# Reading a minibinder's interface with a DUF3024 protein

The target is a DUF3024 domain-containing protein from Burkholderiales, possibly a single domain of it. Its site consists mostly of β-strands, with a few loop residues, and faces two helices of a 66-residue minibinder.

Target sequence: MQAAAPDRHDAPARSRVVELDGARIRRALRERRRYRYVQPRVRRLGLGWLVSSPNCSRNIDPLGGEIPVAWLVPASHGCWLLHAHDHAQGCWVLKAAGVTLAQALQQVCEDPRREFWP

Starting binder: MEEEEKKKYFKELKKLNEEESGFSPKLFKRTYAQVMKYFGGDSKEFKEKIAKIFREALKEFLEENQ

Predicted structure:
């Protein structure tokens, strides 16, 4: 390892890693089973990534708008924390931990219990 | 997950939930229970830190609603 002190080049490298995760999430969402007629948004939120969806269900927001679908938080050792949004209680509920990003995204996309795409 | 990482995560989850729904003892306890369900084996030190956070938040809530 080179002995050079950290500098501003570390910030661009971190930005590329963040963009890669965002791109991986957006790409995986193309394979979702439901609500394929809307385009979900993926953006940074706190320690992780927010997946939101426009007009995914009028039962959640009668006026339309965007609703939160999933919150994905990277953790140490390449593991991820997957959350679904409990719209009735207005909170994030942890659904999986210790999984890879691919495993988390498979759960979001397959969504057999309609926890992400009600 | 390292204990410091667990604390940062708990605080972030608490922050996001409270920004949406406000503080309540029920929401806090639900947030804590969800974190413990997936991480298991928590230390006495971690439990005491979370309990302190709860007591301080509850005190502030009660003072704001007088």
């Amino acid at each position: 390892m080179q002995a050079a002190a950290p500098d501003r080049h570390d910030a661009p490298a971190r930005s590329r890693v963040v963009e890669l995760d965002g791109a991986r999430i957006r790409r995986a969402l193309r394979e979702r089973r439901r609500y394929r007629y809307v385009q979900p948004r993926v953006r940074r939120l706190g320690l992780g990534w927010l997946v939101s969806s426009p007009n995914c269900s009028r039962n959640i927001d009668p006026l339309g708008g965007e609703i939160p679908v999933a919150w994905l938080v990277p953790a140490s050792h390449g593991c991820w924390l997957l959350h679904a949004h409990d719209h009735a209680q207005g909170c994030w509920v942890l659904k999986a931990a210790g999984v890879t990003l691919a495993q988390a995204l498979q759960q979001v996309c397959e969504d057999p219990r309609r926890e992400f795409w009600p | 997950m390292e204990e410091e990482e667990k604390k940062k995560y708990f605080k972030e989850l608490k922050k996001l939930n409270e920004e949406e729904s406000g503080f309540s003892p029920k929401l806090f306890k639900r947030t804590y229970a969800q974190v413990m369900k997936y991480f298991g084996g928590d230390s006495k030190e971690f439990k005491e830190k979370i309990a302190k956070i709860f007591r301080e938040a509850l005190k502030e809530f009660l003072e704001e609603n007088q």

Every structure and binding outcome here comes from computation rather than experiment. Each step is compared with the incumbent, the best design so far, and its substitutions carry forward only if it takes over. Residues named below belong to the binder if numbered up to 39, and to the target from 45 upward.

## The first helix

What does Glu20Gln do to affinity, given that Glu20 hydrogen-bonds to target His85 and rests on Gly90?

It leaves predicted affinity about unchanged, and the starting design stays. Glutamine keeps these contacts and also packs against His85, suggesting that the negative charge is dispensable.

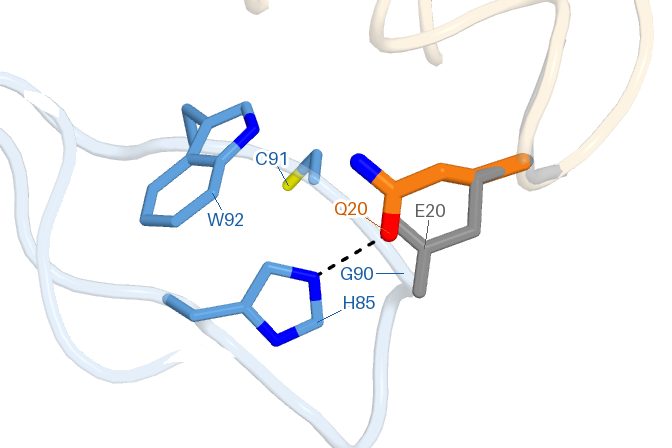
Glu20Gln beside target His85 and Gly90, with the old side chain gray, the new one orange and target residues blue. These views use one predicted model apiece and draw its polar contacts as dashes; a bond that most other predictions lack is treated as absent in the text.

Asn17 touches target Cys91 and hydrogen-bonds to the Trp92 backbone. Is Asn17Trp a favorable change?

No, it is predicted to be strongly unfavorable. No reliable binding pose emerges, perhaps because a bulky indole cannot reproduce the small amide's approach to the strand.

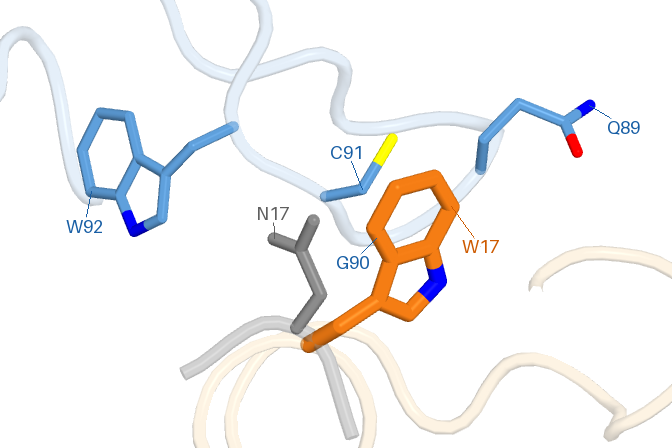
Asn17Trp, overlaid on the incumbent's pose, near target Cys91 and Trp92.

Ser21 hydrogen-bonds to the backbone of target Gln89 and Gly90. Does Ser21Tyr improve binding?

No, modeled binding becomes far worse. The binder cannot be placed with confidence; tyrosine probably holds its hydroxyl too far out to replace serine's.

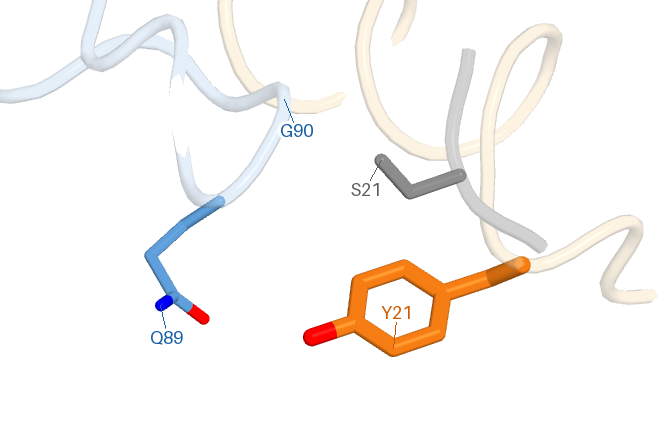
Ser21Tyr, overlaid on the incumbent's pose, near target Gln89 and Gly90.

Glu12 lies against target Gly46, Leu47 and Trp71. Is the binder improved by Glu12Trp?

It appears not; predicted binding worsens sharply. The pose is uncertain, so contacts cannot explain the loss.

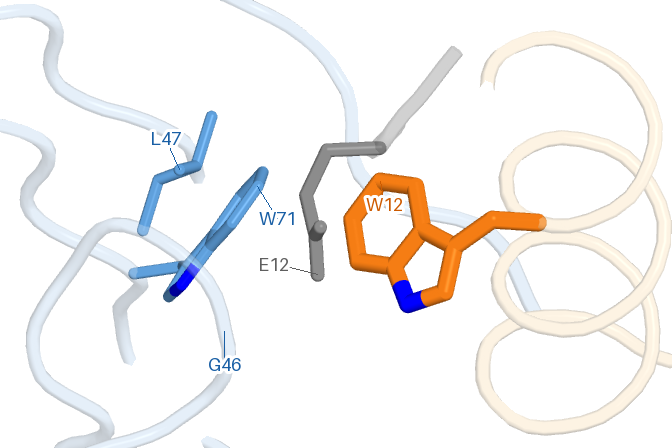
Glu12Trp, overlaid on the incumbent's pose, near target Gly46, Leu47 and Trp71.

## Both helices against the strands

Ser21 bonds to target Gln89 and Gly90, while Tyr38 covers Leu94, Lys95 and Ala97 and bonds to the backbone of Leu94 and Lys95. Would Ser21Asn with Tyr38Val leave binding unaffected?

No, binding is expected to drop. Asparagine preserves serine's bonds, but valine keeps only the packing with Leu94 and Ala97. That points toward position 38, although the pair does not isolate it.

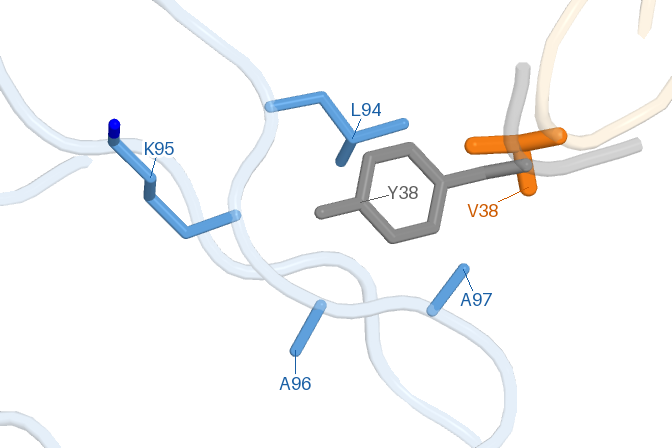
Tyr38Val beside target Leu94, Lys95 and Ala97.

Tyr9 meets target Leu81 and His83, hydrogen-bonding to the latter; Arg30 forms a salt bridge with Asp86 and touches Cys91. What do Tyr9Trp and Arg30Ser together do to affinity?

They lower predicted affinity greatly, leaving no dependable pose. Losing tyrosine's hydroxyl, enlarging its ring or removing arginine's charge could each contribute.

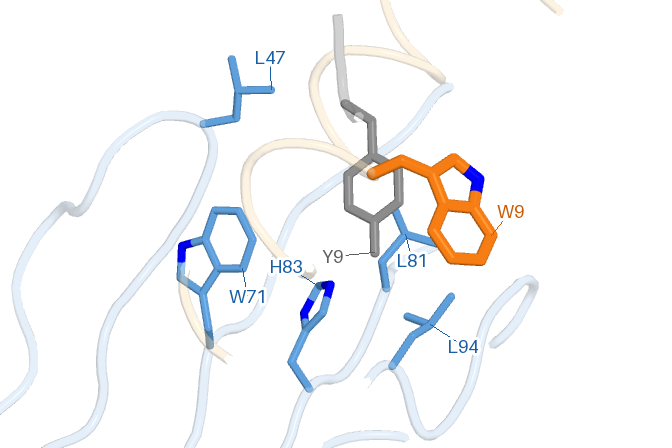
Tyr9Trp, overlaid on the incumbent's pose, near target Leu81 and His83.

Lys14 has no lasting target contact, whereas Ser21 bonds to the Gln89 and Gly90 backbone. Is Lys14Met with Ser21Asn favorable?

Yes, the prediction improves, and this becomes the incumbent. Asn21 retains the bonds and adds packing against Gly90, while the binder's Met1 backbone gains a hydrogen bond to target Ser76. Met14 makes no steady contact. A snugger fit at 21 is plausible, but methionine could also help indirectly.

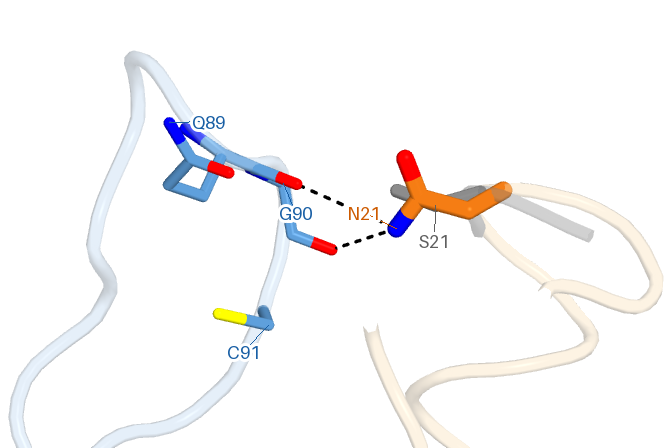
Ser21Asn beside target Gln89 and Gly90.

Tyr9 sits against target Leu81 and His83 and hydrogen-bonds to the histidine. Does Tyr9Phe improve binding?

No, computed binding is far worse, with no trustworthy pose. Phenylalanine lacks only the hydroxyl, so the bond to His83 probably matters a great deal.

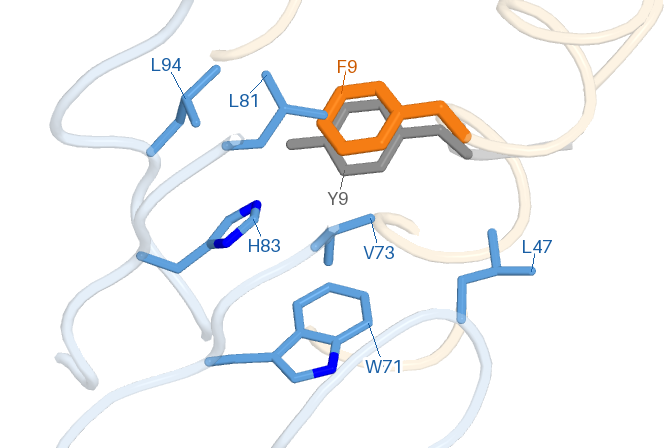
Tyr9Phe, overlaid on the incumbent's pose, near target Leu81 and His83.

Tyr38 now spans target Leu94 through Ala97, bonding to the backbone of Leu94 and Lys95. Is the binder improved by Tyr38Leu?

It appears not; modeled binding falls steeply. Leucine touches only Leu94, suggesting that hydrophobicity cannot replace tyrosine's reach and hydrogen bonding.

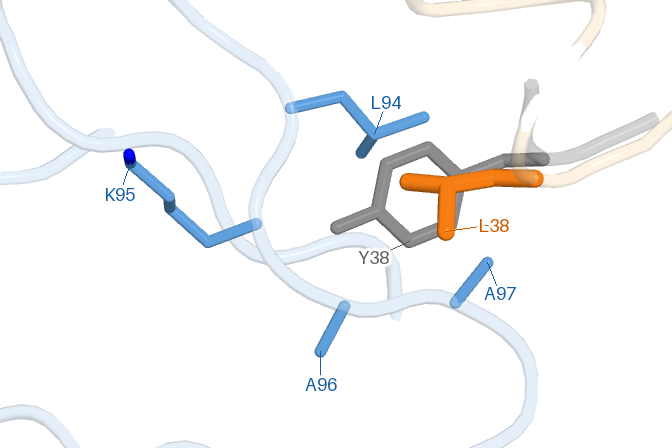
Tyr38Leu beside target Leu94 through Ala97.

Leu13 only grazes target Trp71, His83 and Trp92, and Leu27 rests on Cys91. Is it true that Leu13Val with Leu27Ile would leave binding unaffected?

No, predicted binding rises, and both substitutions enter the incumbent. Val13 settles against Trp71, Ile27 keeps the Cys91 contact, and binder Glu12 gains a hydrogen bond to the target's Leu47 backbone. The β-branched side chains may seat the helices better, though neither can be credited alone.

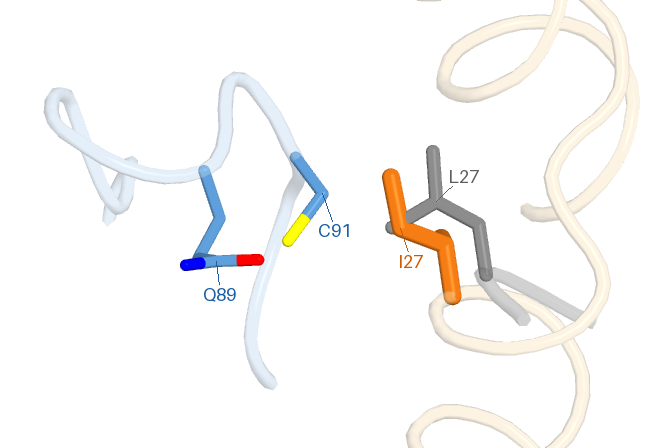
Leu27Ile beside target Gln89 and Cys91.

Leu16 nestles against target Leu45, Trp71 and Trp92; Thr31 has no persistent target contact. What do Leu16Ile and Thr31Ile do to affinity?

They lower it in the model. Ile16 loses Trp92, and Ile31 still makes no steady contact. Binder Met1, Glu12 and Asn21 lose their bonds to Ser76, Leu47 and Gln89, respectively, although Glu5 gains bonds to Ser76 and Asn17 packs against Trp92. Isoleucine may fit the hydrophobic patch less well, but position 31 could share responsibility.

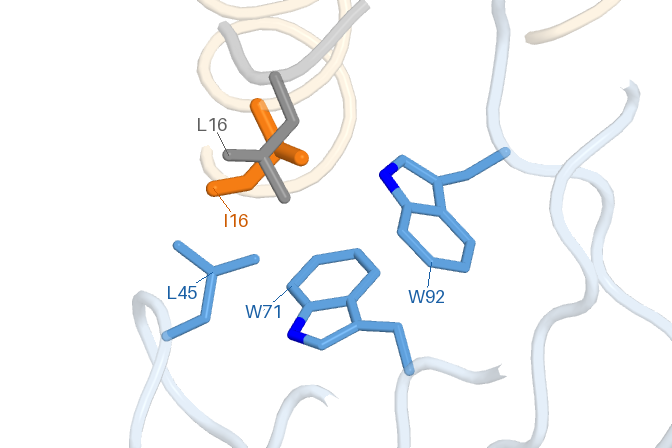
Leu16Ile beside target Leu45, Trp71 and Trp92.

Val13 contacts target Trp71, while Tyr38 lies along Leu94 through Ala97 and bonds to the Lys95 backbone. Is Val13Leu with Tyr38Val favorable?

No, the pair is predicted to be highly unfavorable. Leu13 again merely brushes the target, and Val38 reaches only Leu94 and Ala97, without a hydrogen bond. Target Ser76 bonds to Glu5 in place of Met1. Looser packing at both substituted positions may explain the decline.

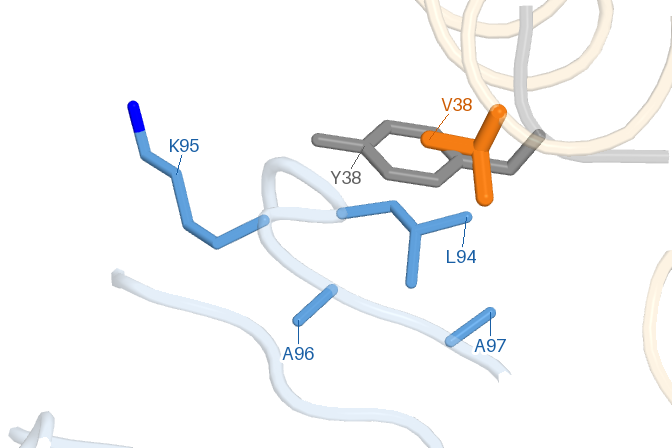
Tyr38Val beside target Leu94 through Ala97.

## The loops at Leu47 and Gln89

Glu12 touches target Gly46, Leu47 and Trp71 and bonds to the Leu47 backbone; Asn21 bonds to Gln89 and Gly90. Does Glu12Trp with Asn21Gln improve binding?

No, it makes predicted binding worse. Trp12 keeps the same neighbors but loses the hydrogen bond. Gln21 packs against Gln89 and Gly90 but bonds only to Gln89. Tryptophan can thus be accommodated here, and the lost backbone bonds are a likelier cost than bulk alone.

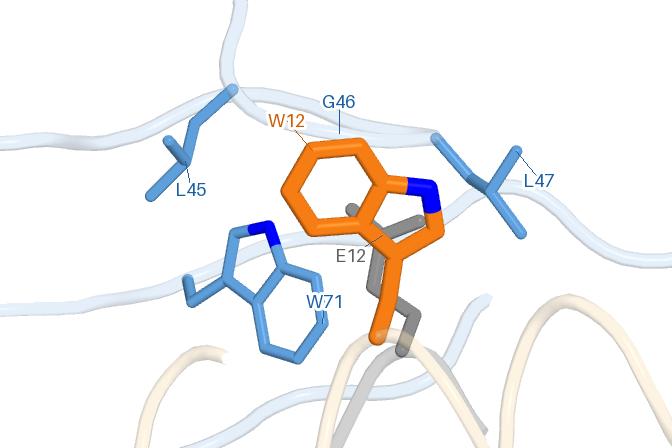
Glu12Trp beside target Gly46, Leu47 and Trp71.

Glu12 holds those same contacts, and Glu20 bonds to target His85 while touching Gly90. Is the binder improved by Glu12Asp with Glu20Lys?

It appears not; computed binding is much weaker. Asp12 keeps the Leu47 bond but packs only against Trp71. Lys20 finds no stable partner, and Asn21 stops packing against Gly90. Shorter reach at 12 and reversed charge at 20 may both hurt.

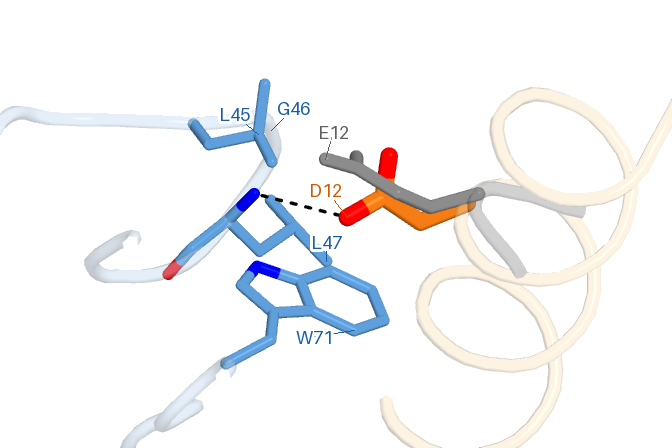
Glu12Asp beside target Gly46, Leu47 and Trp71.

## The stretch from Asp86 to Ala97

Asn21 bonds to the target backbone at Gln89 and Gly90, and Tyr38 does so at Lys95. Would Asn21Tyr with Tyr38Ile leave binding unaffected?

No, binding is expected to drop sharply, and no convincing pose is found. Either substitution could be responsible, since each resembles an earlier loss.

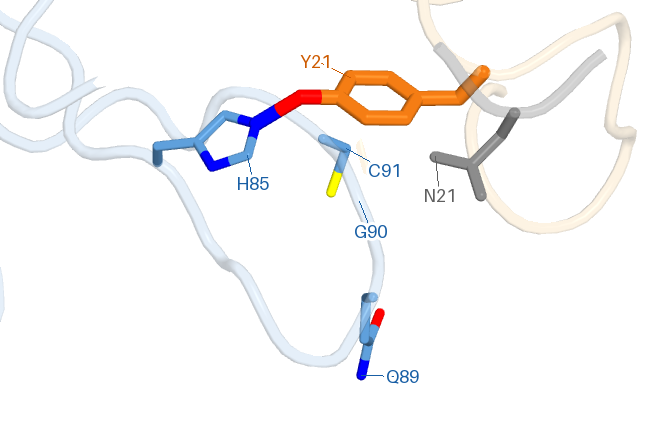
Asn21Tyr, overlaid on the incumbent's pose, near target Gln89 and Gly90.

With Tyr38 covering target Leu94 through Ala97 and bonding to Lys95, what does Tyr38Val alone do to affinity?

It greatly lowers predicted affinity. Valine retains only Leu94, apparently too short to follow the strand and unable to bond to it. This substitution suffices for a large loss without Val13Leu.

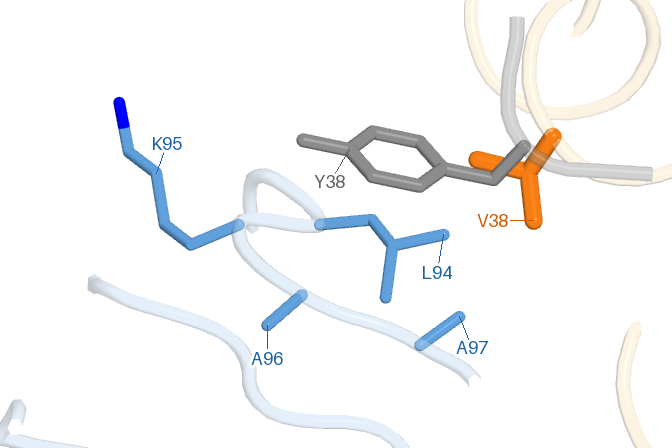
Tyr38Val beside target Leu94 through Ala97.

Gln34 rests on target Val93 and hydrogen-bonds to the Leu94 backbone. Is Gln34Trp favorable?

Yes, modeled binding improves, giving a new incumbent. Trp34 covers Val93 and Leu94 and bonds to the Trp92 backbone instead. Binder Arg30 gains packing with Asp86 and Gln89, and Phe39 with Leu94. The indole probably suits this strand by combining a broad surface with a hydrogen-bond donor.

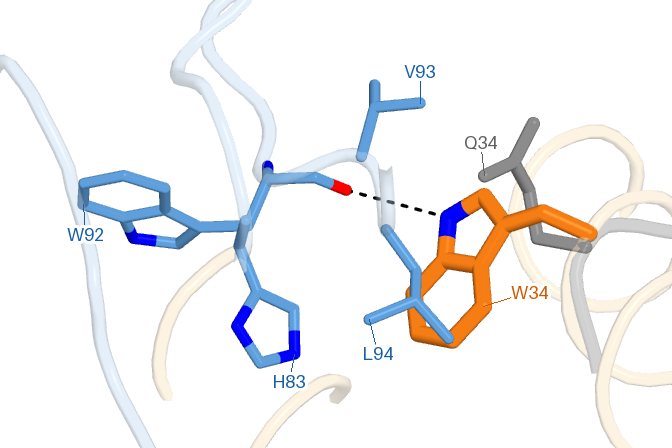
Gln34Trp beside target Trp92, Val93 and Leu94.

Alongside Trp34, Tyr38 contacts target Leu94 through Ala96 and bonds to the Lys95 backbone. Does Tyr38Val improve binding in this setting?

No, predicted binding is far worse. Valine touches only Leu94 and Ala97, Trp34 loses its bond to Trp92, and Arg30 trades packing with Asp86 and Gln89 for Val93. Tyrosine may therefore help position the rest of the second helix.

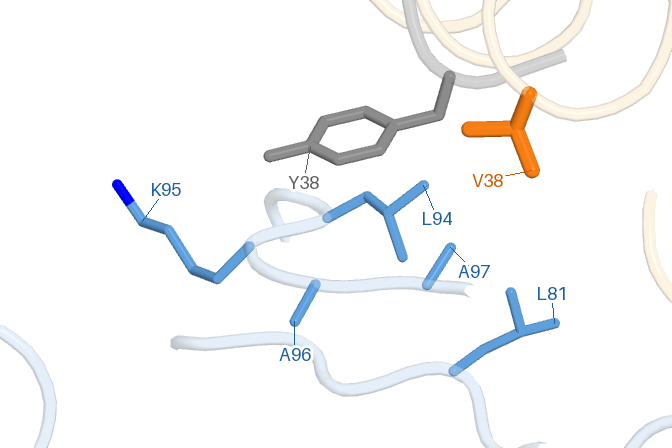
Tyr38Val beside target Leu81 and Leu94 through Ala97.

Arg30 lies against target Asp86 and Gln89, with a salt bridge to the former and a hydrogen bond to the latter. Is the binder improved by Arg30Tyr?

It appears not; the prediction hardly changes, and the incumbent stays. Tyr30 hydrogen-bonds to Asp86 and packs against Gln89, Cys91 and Val93, which may offset the lost salt bridge.

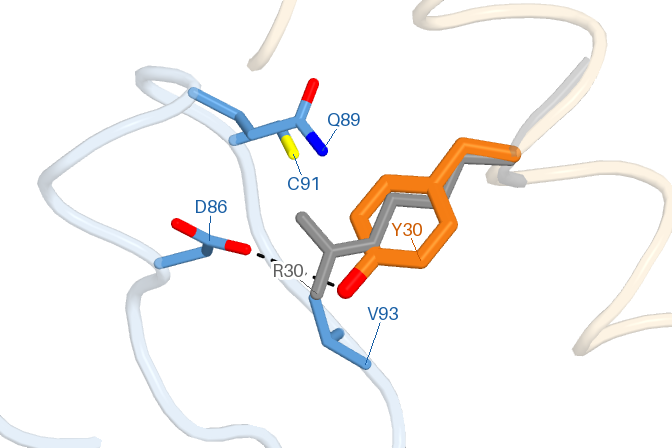
Arg30Tyr beside target Asp86, Gln89, Cys91 and Val93.

## The whole interface

The best design carries Leu13Val, Lys14Met, Ser21Asn, Leu27Ile and Gln34Trp, and is predicted to bind far better than the start.

Final binder: MEEEEKKKYFKEVMKLNEEENGFSPKIFKRTYAWVMKYFGGDSKEFKEKIAKIFREALKEFLEENQ

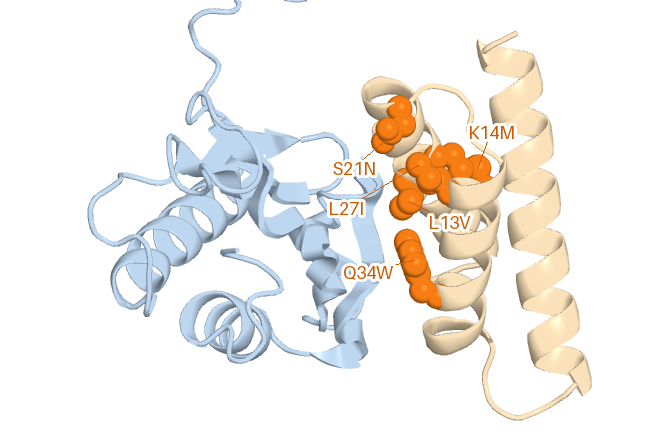
The final complex, with the target pale blue, the binder pale orange and side chains that differ from the start as orange spheres.

The predictions favor side chains that pack closely while hydrogen-bonding, often to the target's backbone. On the first helix, that means tyrosine at 9 for His83, glutamate at 12 for Leu47, asparagine at 17 and 21 for Gln89 through Trp92, and glutamate or glutamine at 20 for His85. On the second, they favor tryptophan at 34 and tyrosine at 38 along the strand, with arginine or tyrosine at 30 facing Asp86. Val13, Leu16 and Ile27 supply hydrophobic packing, though their support, like that for Asn21, comes from paired substitutions.

The predictions disfavor removing the hydroxyl at 9, putting aliphatic side chains at 38, and placing tryptophan at 12 or 17 or tyrosine at 21.